Interviewer: The target is UPF0102 protein EYO39_02265 from a Nitrospirales bacterium: MSSMTFGKESGQASATYLQKRGYRILHRNYRIARGEIDLIADHQGALLFIEVKARRSARFGSPAQAAHFRKQEKLIHVARHYLHRYRRGDRQYRFDVILLTQQSSGEAQIELIQNAFEL

The starting nanobody, numbered sequentially, is: QVQLQESGGGLVQPGGSLRLSCSASGSTFSKYIMGWYRQALGKQRELVANISKRGKANYIDSVKGRFTISRDNAKNMVYLQMNSLKPEDTAVYFCNARKYDLGSPDDYEDYWGQGTQVTVSS

Modelled complex:
Amino acid sequence: MSSMTFGKESGQASATYLQKRGYRILHRNYRIARGEIDLIADHQGALLFIEVKARRSARFGSPAQAAHFRKQEKLIHVARHYLHRYRRGDRQYRFDVILLTQQSSGEAQIELIQNAFEL
Amino acid sequence: QVQLQESGGGLVQPGGSLRLSCSASGSTFSKYIMGWYRQALGKQRELVANISKRGKANYIDSVKGRFTISRDNAKNMVYLQMNSLKPEDTAVYFCNARKYDLGSPDDYEDYWGQGTQVTVSS
Repeated sequence: MSSMTFGKESGQASATYLQKRGYRILHRNYRIARGEIDLIADHQGALLFIEVKARRSARFGSPAQAAHFRKQEKLIHVARHYLHRYRRGDRQYRFDVILLTQQSSGEAQIELIQNAFEL
Repeated sequence: QVQLQESGGGLVQPGGSLRLSCSASGSTFSKYIMGWYRQALGKQRELVANISKRGKANYIDSVKGRFTISRDNAKNMVYLQMNSLKPEDTAVYFCNARKYDLGSPDDYEDYWGQGTQVTVSS
């Protein structure tokens, strides 16, 4: 399965997972010139900026620390842009991760990791 | 590498309490989101509670108000205080340490303990 196909299916599965649990999806793939957020959602008055990560198996980390730092900065930048553009700067917000793990059955295990990043 | 060891499981009557502990060696807890998961016989492992690096706790609905997760980064300890225990809380409880890496090809670190049995039975 190509990474593009798996990533697109993972975004759809993540949105469905959240909606079944009472989350309201506000935006998918919110982009500005220098970055993107995979999902923006509302739940119980909190605004959620969500990165969706999919994996096929457990693996160790890599030496790509510089790339990691810059991606986090881009995520924060896009979130701040969103808060300003939609006049939501005084709402509670957080940064979550949805982790999808492809199972041998072909179905994905989906897990919401709240507060995966904190300012 | 992080190595995790759980303790504090056992047999308890409904309405009773237990306190689970998780200790780490090999690295500091301060870098990780810490969590407690449980797996009942014949079921998939499920989240019970987790706690962010800065101490923000999250719980599944079935344990809210009864369970409290806490962390002591100085001692590399994570705890789960379980009150008002019910038979449906019976499971093996696992400690988890997770670090999410946005720029890594492998995306995250994920470590598990061996588990401790909690049995709630009259």

Designer: Every structure and outcome here is computed, not measured.

Interviewer: What comes of glutamate in place of the binder's Asp106 and glutamine in place of Tyr108, both in CDR3?

Designer: The variant ranks level with the start, which remains the current lead. Position 108 gives up its hydrogen bond to target Arg55 and its packing against Arg55 and Leu99, Glu106 finds no lasting partner, and the binder shifts. The contacts don't explain the tie.

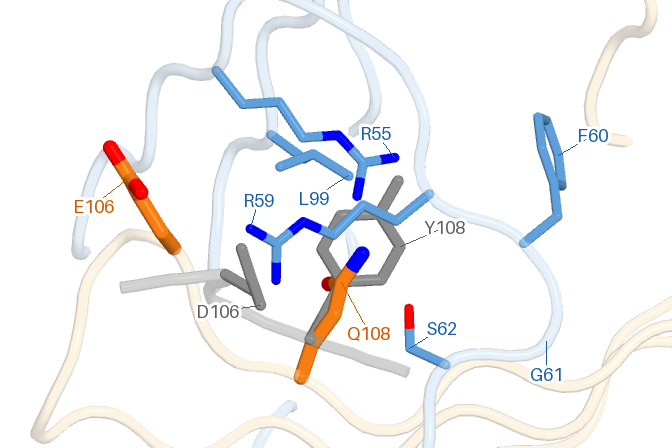
Glu106 and Gln108 near target Arg55, Arg59 and Leu99, with old side chains gray, new ones orange and target residues blue. Each close-up shows one of several predicted models, with close polar atoms joined by dashes; the discussion ignores those that don't recur across predictions.

Interviewer: And tyrosine in place of Asp101, also in CDR3?

Designer: It ranks better and becomes the current lead. Aspartate hydrogen-bonded to target His68. Tyrosine instead lies against both His68 and Pro63, while its backbone bonds to target Lys53. The ring may cover this loop surface better than a small acid does.

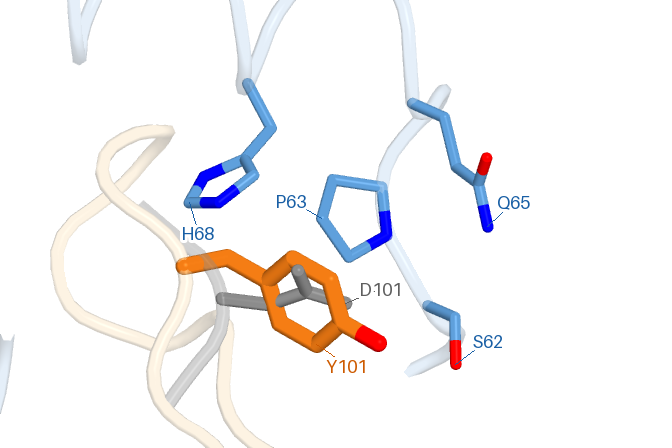
Tyrosine in place of Asp101, beside target Pro63 and His68.

Interviewer: What about glutamate in place of CDR3's Asp107?

Designer: Predicted binding is unchanged, so the lead stays. The longer acid trades contact with target Pro63 for Arg59 and Phe60, apparently an even exchange.

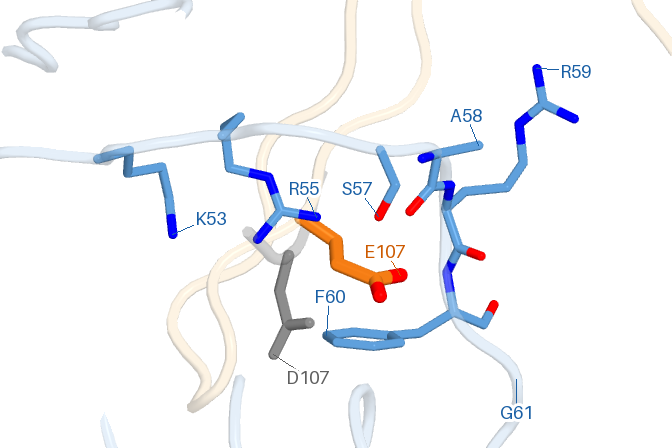
Glutamate in place of Asp107, near target Arg59 and Phe60.

Interviewer: Suppose CDR3 has isoleucine in place of Leu102 and leucine in place of Asp106?

Designer: The pair ties with the lead and is dropped. Isoleucine keeps leucine's contacts with target Lys71, Gln72, Leu75 and Phe117, adding Leu119 but losing Glu51 and a backbone bond to His68. Position 106 only grazes the target, before and after.

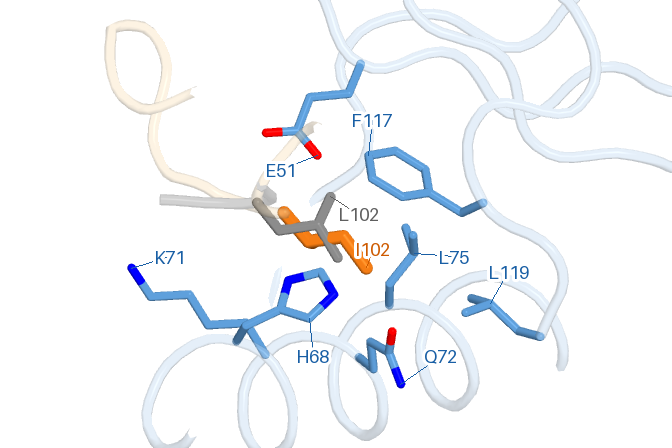
Isoleucine in place of Leu102, among target Gln72, Leu75, Phe117 and Leu119.

Interviewer: How does tryptophan in place of Tyr108 fare?

Designer: It ranks about the same and isn't kept. The bigger ring spreads beyond target Arg55 and Leu99 to Lys53, Ala54 and Thr101, so broader contact need not improve a design.

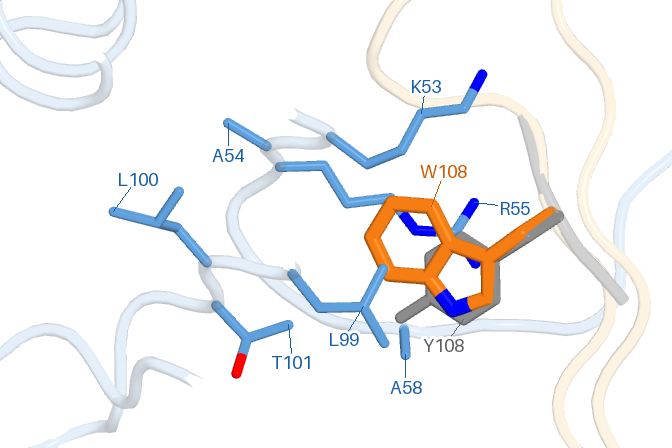
Tryptophan in place of Tyr108, near target Arg55, Leu99 and Thr101.

Interviewer: And lysine in place of Tyr108?

Designer: That is far inferior by the score, and is discarded. No reliable binding arrangement emerges. Tyrosine rested against target Arg55, so a positive charge there is plausibly repelled.

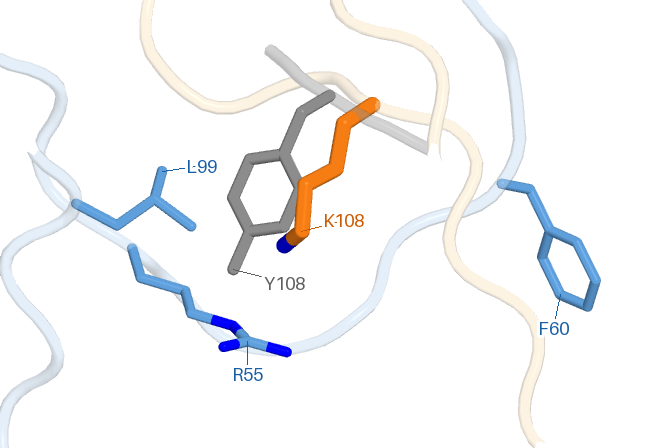
Lysine in place of Tyr108, with target Arg55 and Leu99.

Interviewer: In CDR2, what does tyrosine in place of Ser52 do?

Designer: Predicted binding is much weaker, and serine stays. Its hydroxyl bonds to target Glu118, whereas the tyrosine variant cannot be placed with confidence. The ring may be too bulky for that close approach.

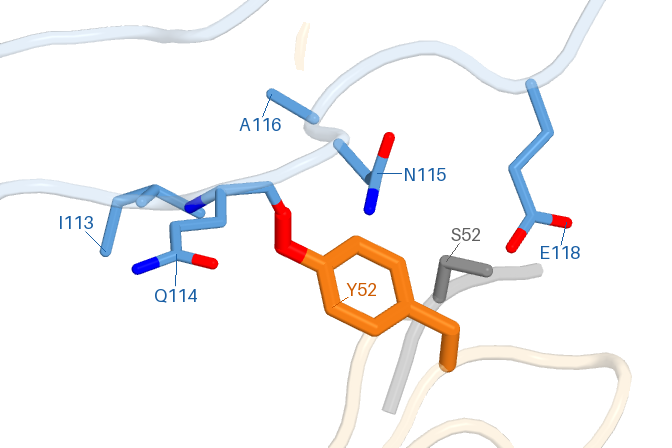
Tyrosine in place of Ser52, with target Asn115 and Glu118.

Interviewer: What about phenylalanine in place of CDR3's Tyr100?

Designer: This mutation is predicted to stabilize the complex and joins the lead. The ring keeps target Val97, Ile113, Ala116 and Phe117 and also reaches Lys53 and Leu99. Such a largely hydrophobic patch probably suits a ring with no hydroxyl to bury. Elsewhere, binder Asp106 gains a salt bridge to target Arg59.

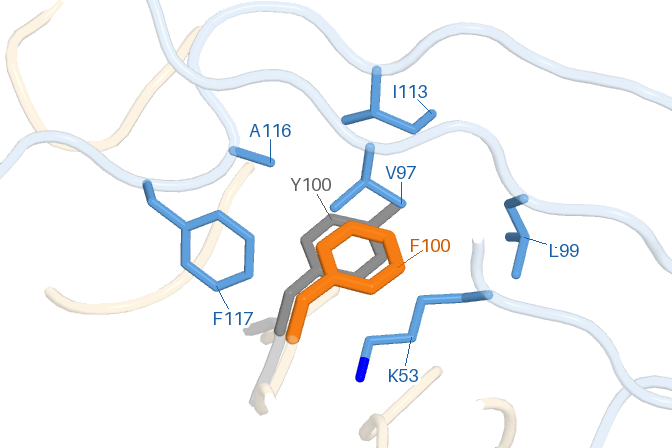
Phenylalanine in place of Tyr100, among target Val97, Leu99, Ile113 and Phe117.

Interviewer: Take isoleucine in place of CDR2's Arg54, with leucine in place of Tyr101.

Designer: Together they rank far worse and are set aside. Arg54 lay against target Glu118 and made backbone hydrogen bonds with it; isoleucine holds nothing steadily. Leu101 still touches target Pro63 and His68 but loses the backbone bond to Lys53. The binder shifts, and either mutation could be responsible.

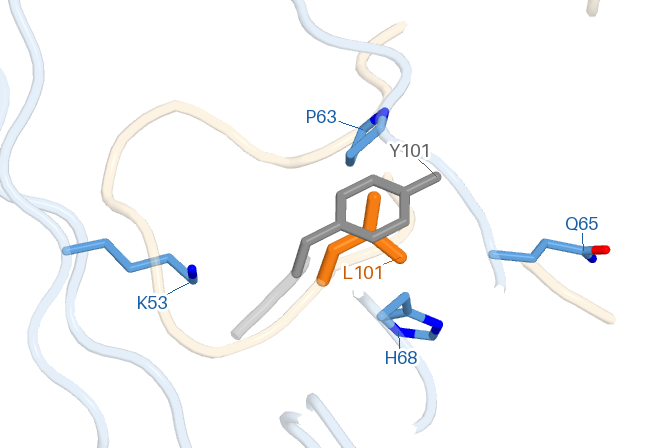
Leucine in place of Tyr101, near target Lys53, Pro63 and His68.

Interviewer: And aspartate in place of CDR3's Gly103?

Designer: There is no clear difference in rank, so glycine remains. Aspartate reaches target Pro63 and His68, where glycine made little contact anywhere. But binder Tyr101 loses His68 and Leu102 loses target Glu51, perhaps cancelling the gain.

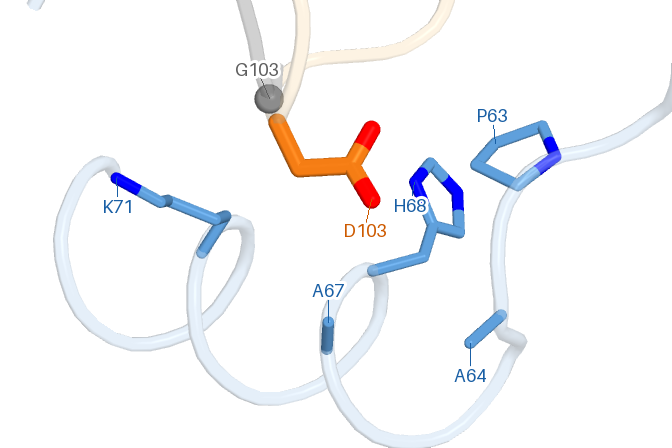
Aspartate in place of Gly103, beside target Pro63 and His68.

Interviewer: What happens with phenylalanine in place of Tyr108?

Designer: Expected affinity holds steady, and the lead keeps tyrosine. The ring still meets target Arg55 and Leu99, gaining Lys53 while the backbone bond to Arg55 goes. The hydroxyl seems dispensable.

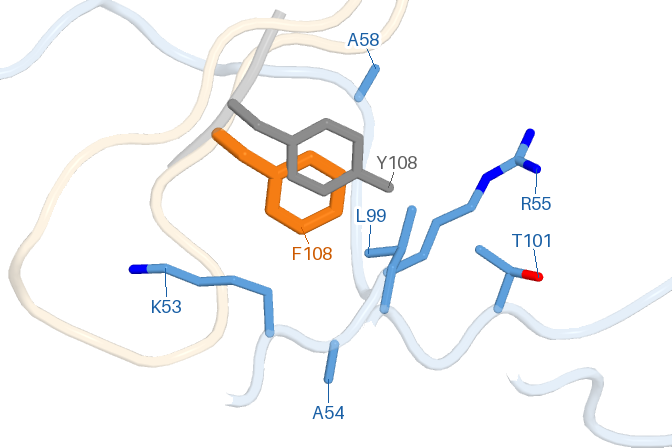
Phenylalanine in place of Tyr108, near target Lys53, Arg55 and Leu99.

Interviewer: And isoleucine in place of Leu102 on its own?

Designer: It is equivalent by the score and isn't carried forward. Contacts with target Glu51 and His68 disappear, while Lys71, Gln72, Leu75 and Phe117 remain. The site appears to accept either branching pattern.

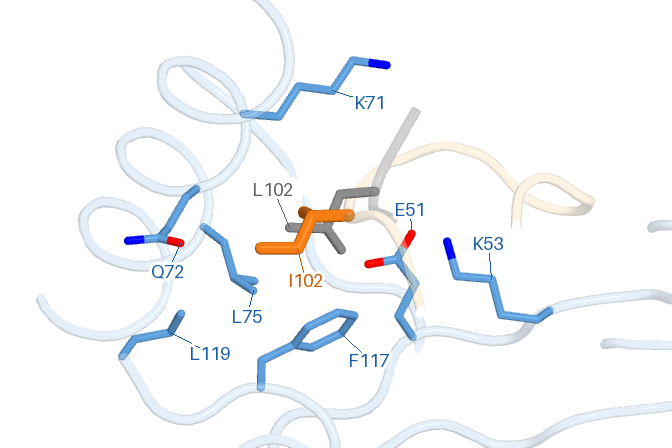
Isoleucine in place of Leu102, among target Lys71, Gln72, Leu75 and Phe117.

Interviewer: How about glutamine in place of Leu102, with glutamate in place of Asp107?

Designer: The combination is superior by the score and becomes the current lead. Glutamine preserves leucine's packing against target Gln72, Leu75 and Phe117, and its amide adds hydrogen bonds to the backbone of Gln72 and Leu75. Glu107 settles against target His68, where aspartate had only glancing contacts nearby. Satisfying polar backbone groups could explain the gain, but glutamine never appears alone, so the credit belongs to the pair.

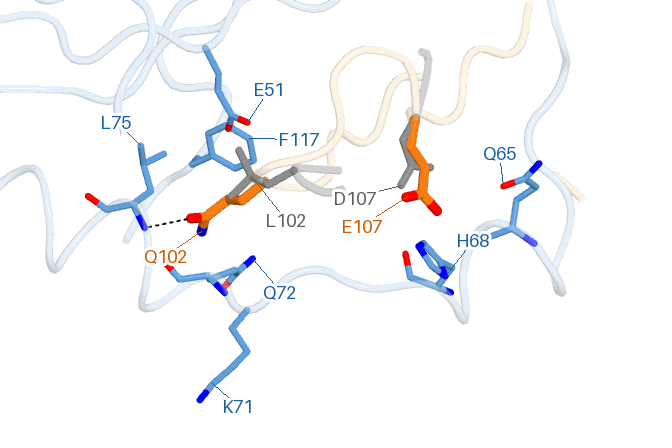
Gln102 and Glu107, with target His68, Gln72, Leu75 and Phe117.

Interviewer: What does asparagine in place of CDR3's Asp110 change?

Designer: The ranking hardly moves, and aspartate stays. In this lead it only brushes target Arg55, and asparagine makes no persistent contact, so the charge seems to contribute little.

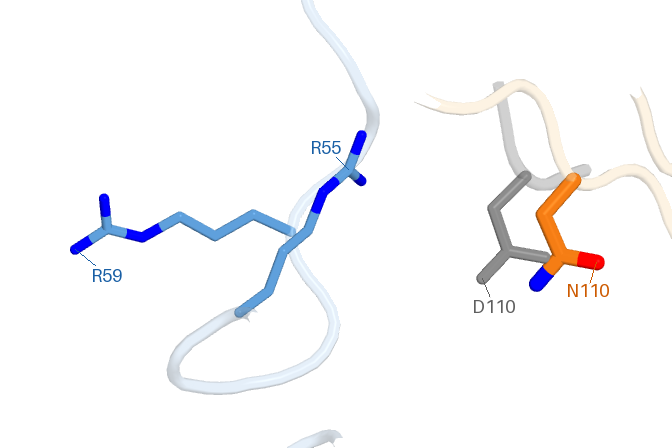
Asparagine in place of Asp110, with target Arg55 and Arg59.

Interviewer: And aspartate in place of Ser52?

Designer: It is expected to reduce affinity sharply and is dropped. Aspartate bonds to target Asn115 rather than Glu118, the binder shifts, and its Lys53 and Arg54 lose their backbone bonds to Glu118. Repulsion between the acids is a likely cause. Given the tyrosine result, this position seems to want something both small and neutral.

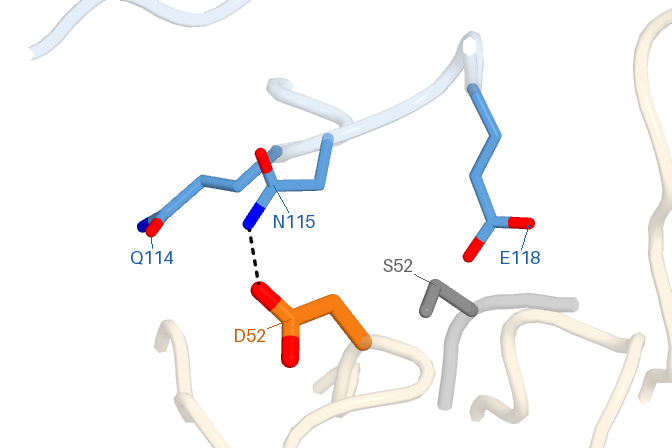
Aspartate in place of Ser52, near target Asn115 and Glu118.

Interviewer: Consider phenylalanine in place of CDR3's Arg98, with aspartate in place of Tyr101.

Designer: They are predicted to destabilize the complex greatly, so neither is kept. Arg98 formed a salt bridge with target Glu111 and lay against Leu99 and Ile113; phenylalanine retains only Leu99. Asp101 loses the backbone bond to target Lys53, and the binder moves. The lost bridge may matter, but this mutation also undoes an earlier gain at 101, so the effects can't be separated.

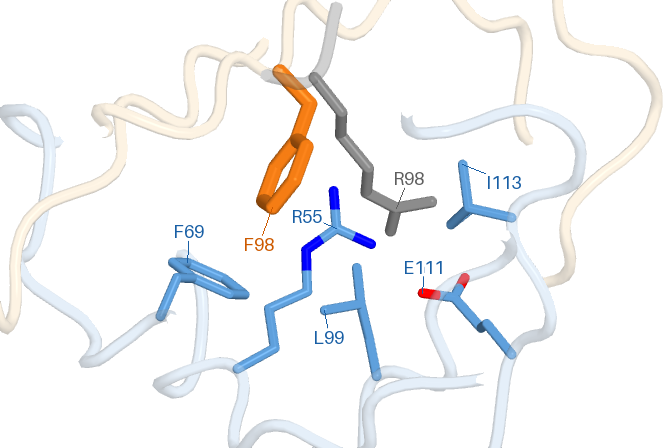
Phenylalanine in place of Arg98, with target Leu99, Glu111 and Ile113.

Interviewer: What about tyrosine in place of CDR2's Asn50, with glycine in place of CDR3's Tyr111?

Designer: The variant ranks alongside the lead, which stands. Asparagine scarcely reached target Ile113, whereas tyrosine packs against it and bonds to the backbone of Leu112 and Gln114. Binder position 111 has no stable contact either way. Why the added bonds bring no benefit is unclear.

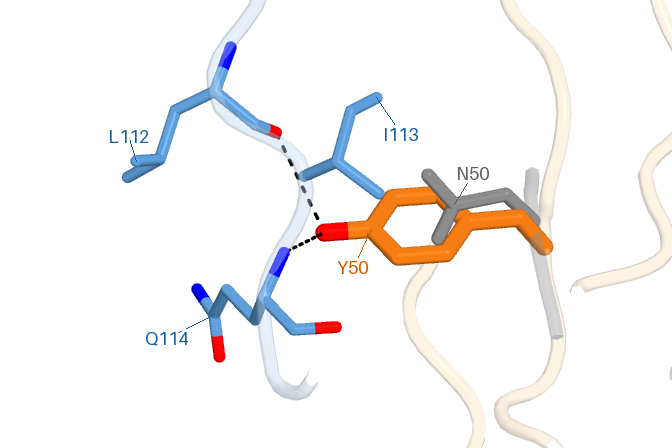
Tyrosine in place of Asn50, beside target Leu112, Ile113 and Gln114.

Interviewer: Which design comes out best overall?

Designer: The one carrying Phe100, Tyr101, Gln102 and Glu107. It ranks far better than the start, with moderate confidence in its predicted interface.

Its sequence is: QVQLQESGGGLVQPGGSLRLSCSASGSTFSKYIMGWYRQALGKQRELVANISKRGKANYIDSVKGRFTISRDNAKNMVYLQMNSLKPEDTAVYFCNARKFYQGSPDEYEDYWGQGTQVTVSS

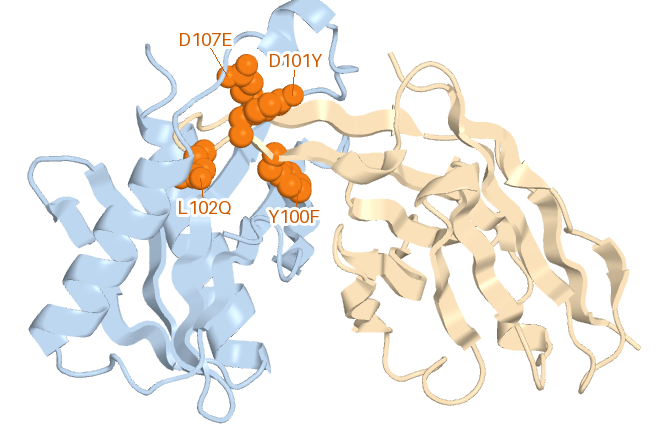
The whole final complex, with the target pale blue, the binder pale orange and the mutated side chains as orange spheres.

Interviewer: So what does this target want from a binder?

Designer: In CDR3, the predictions favor phenylalanine at 100 on the hydrophobic patch around target Val97, Ile113 and Phe117, and tyrosine over aspartate at 101. They favor glutamine at 102, bonding to the backbone of the target's helix, paired with glutamate at 107. Binder residues 103 to 106 add backbone bonds to the target strand running from Glu51 to Arg55. Position 108 accepts any of the aromatics tried, and 106 and 110 look tolerant.

Two target acids appear to anchor the rest: Glu118 meets the binder's small, neutral Ser52 and its Arg54, while Glu111 meets binder Arg98 and framework Tyr37. Both arginines look worth keeping, though neither is mutated alone. The predictions argue against bulk or negative charge at 52, and against lysine at 108, next to target Arg55.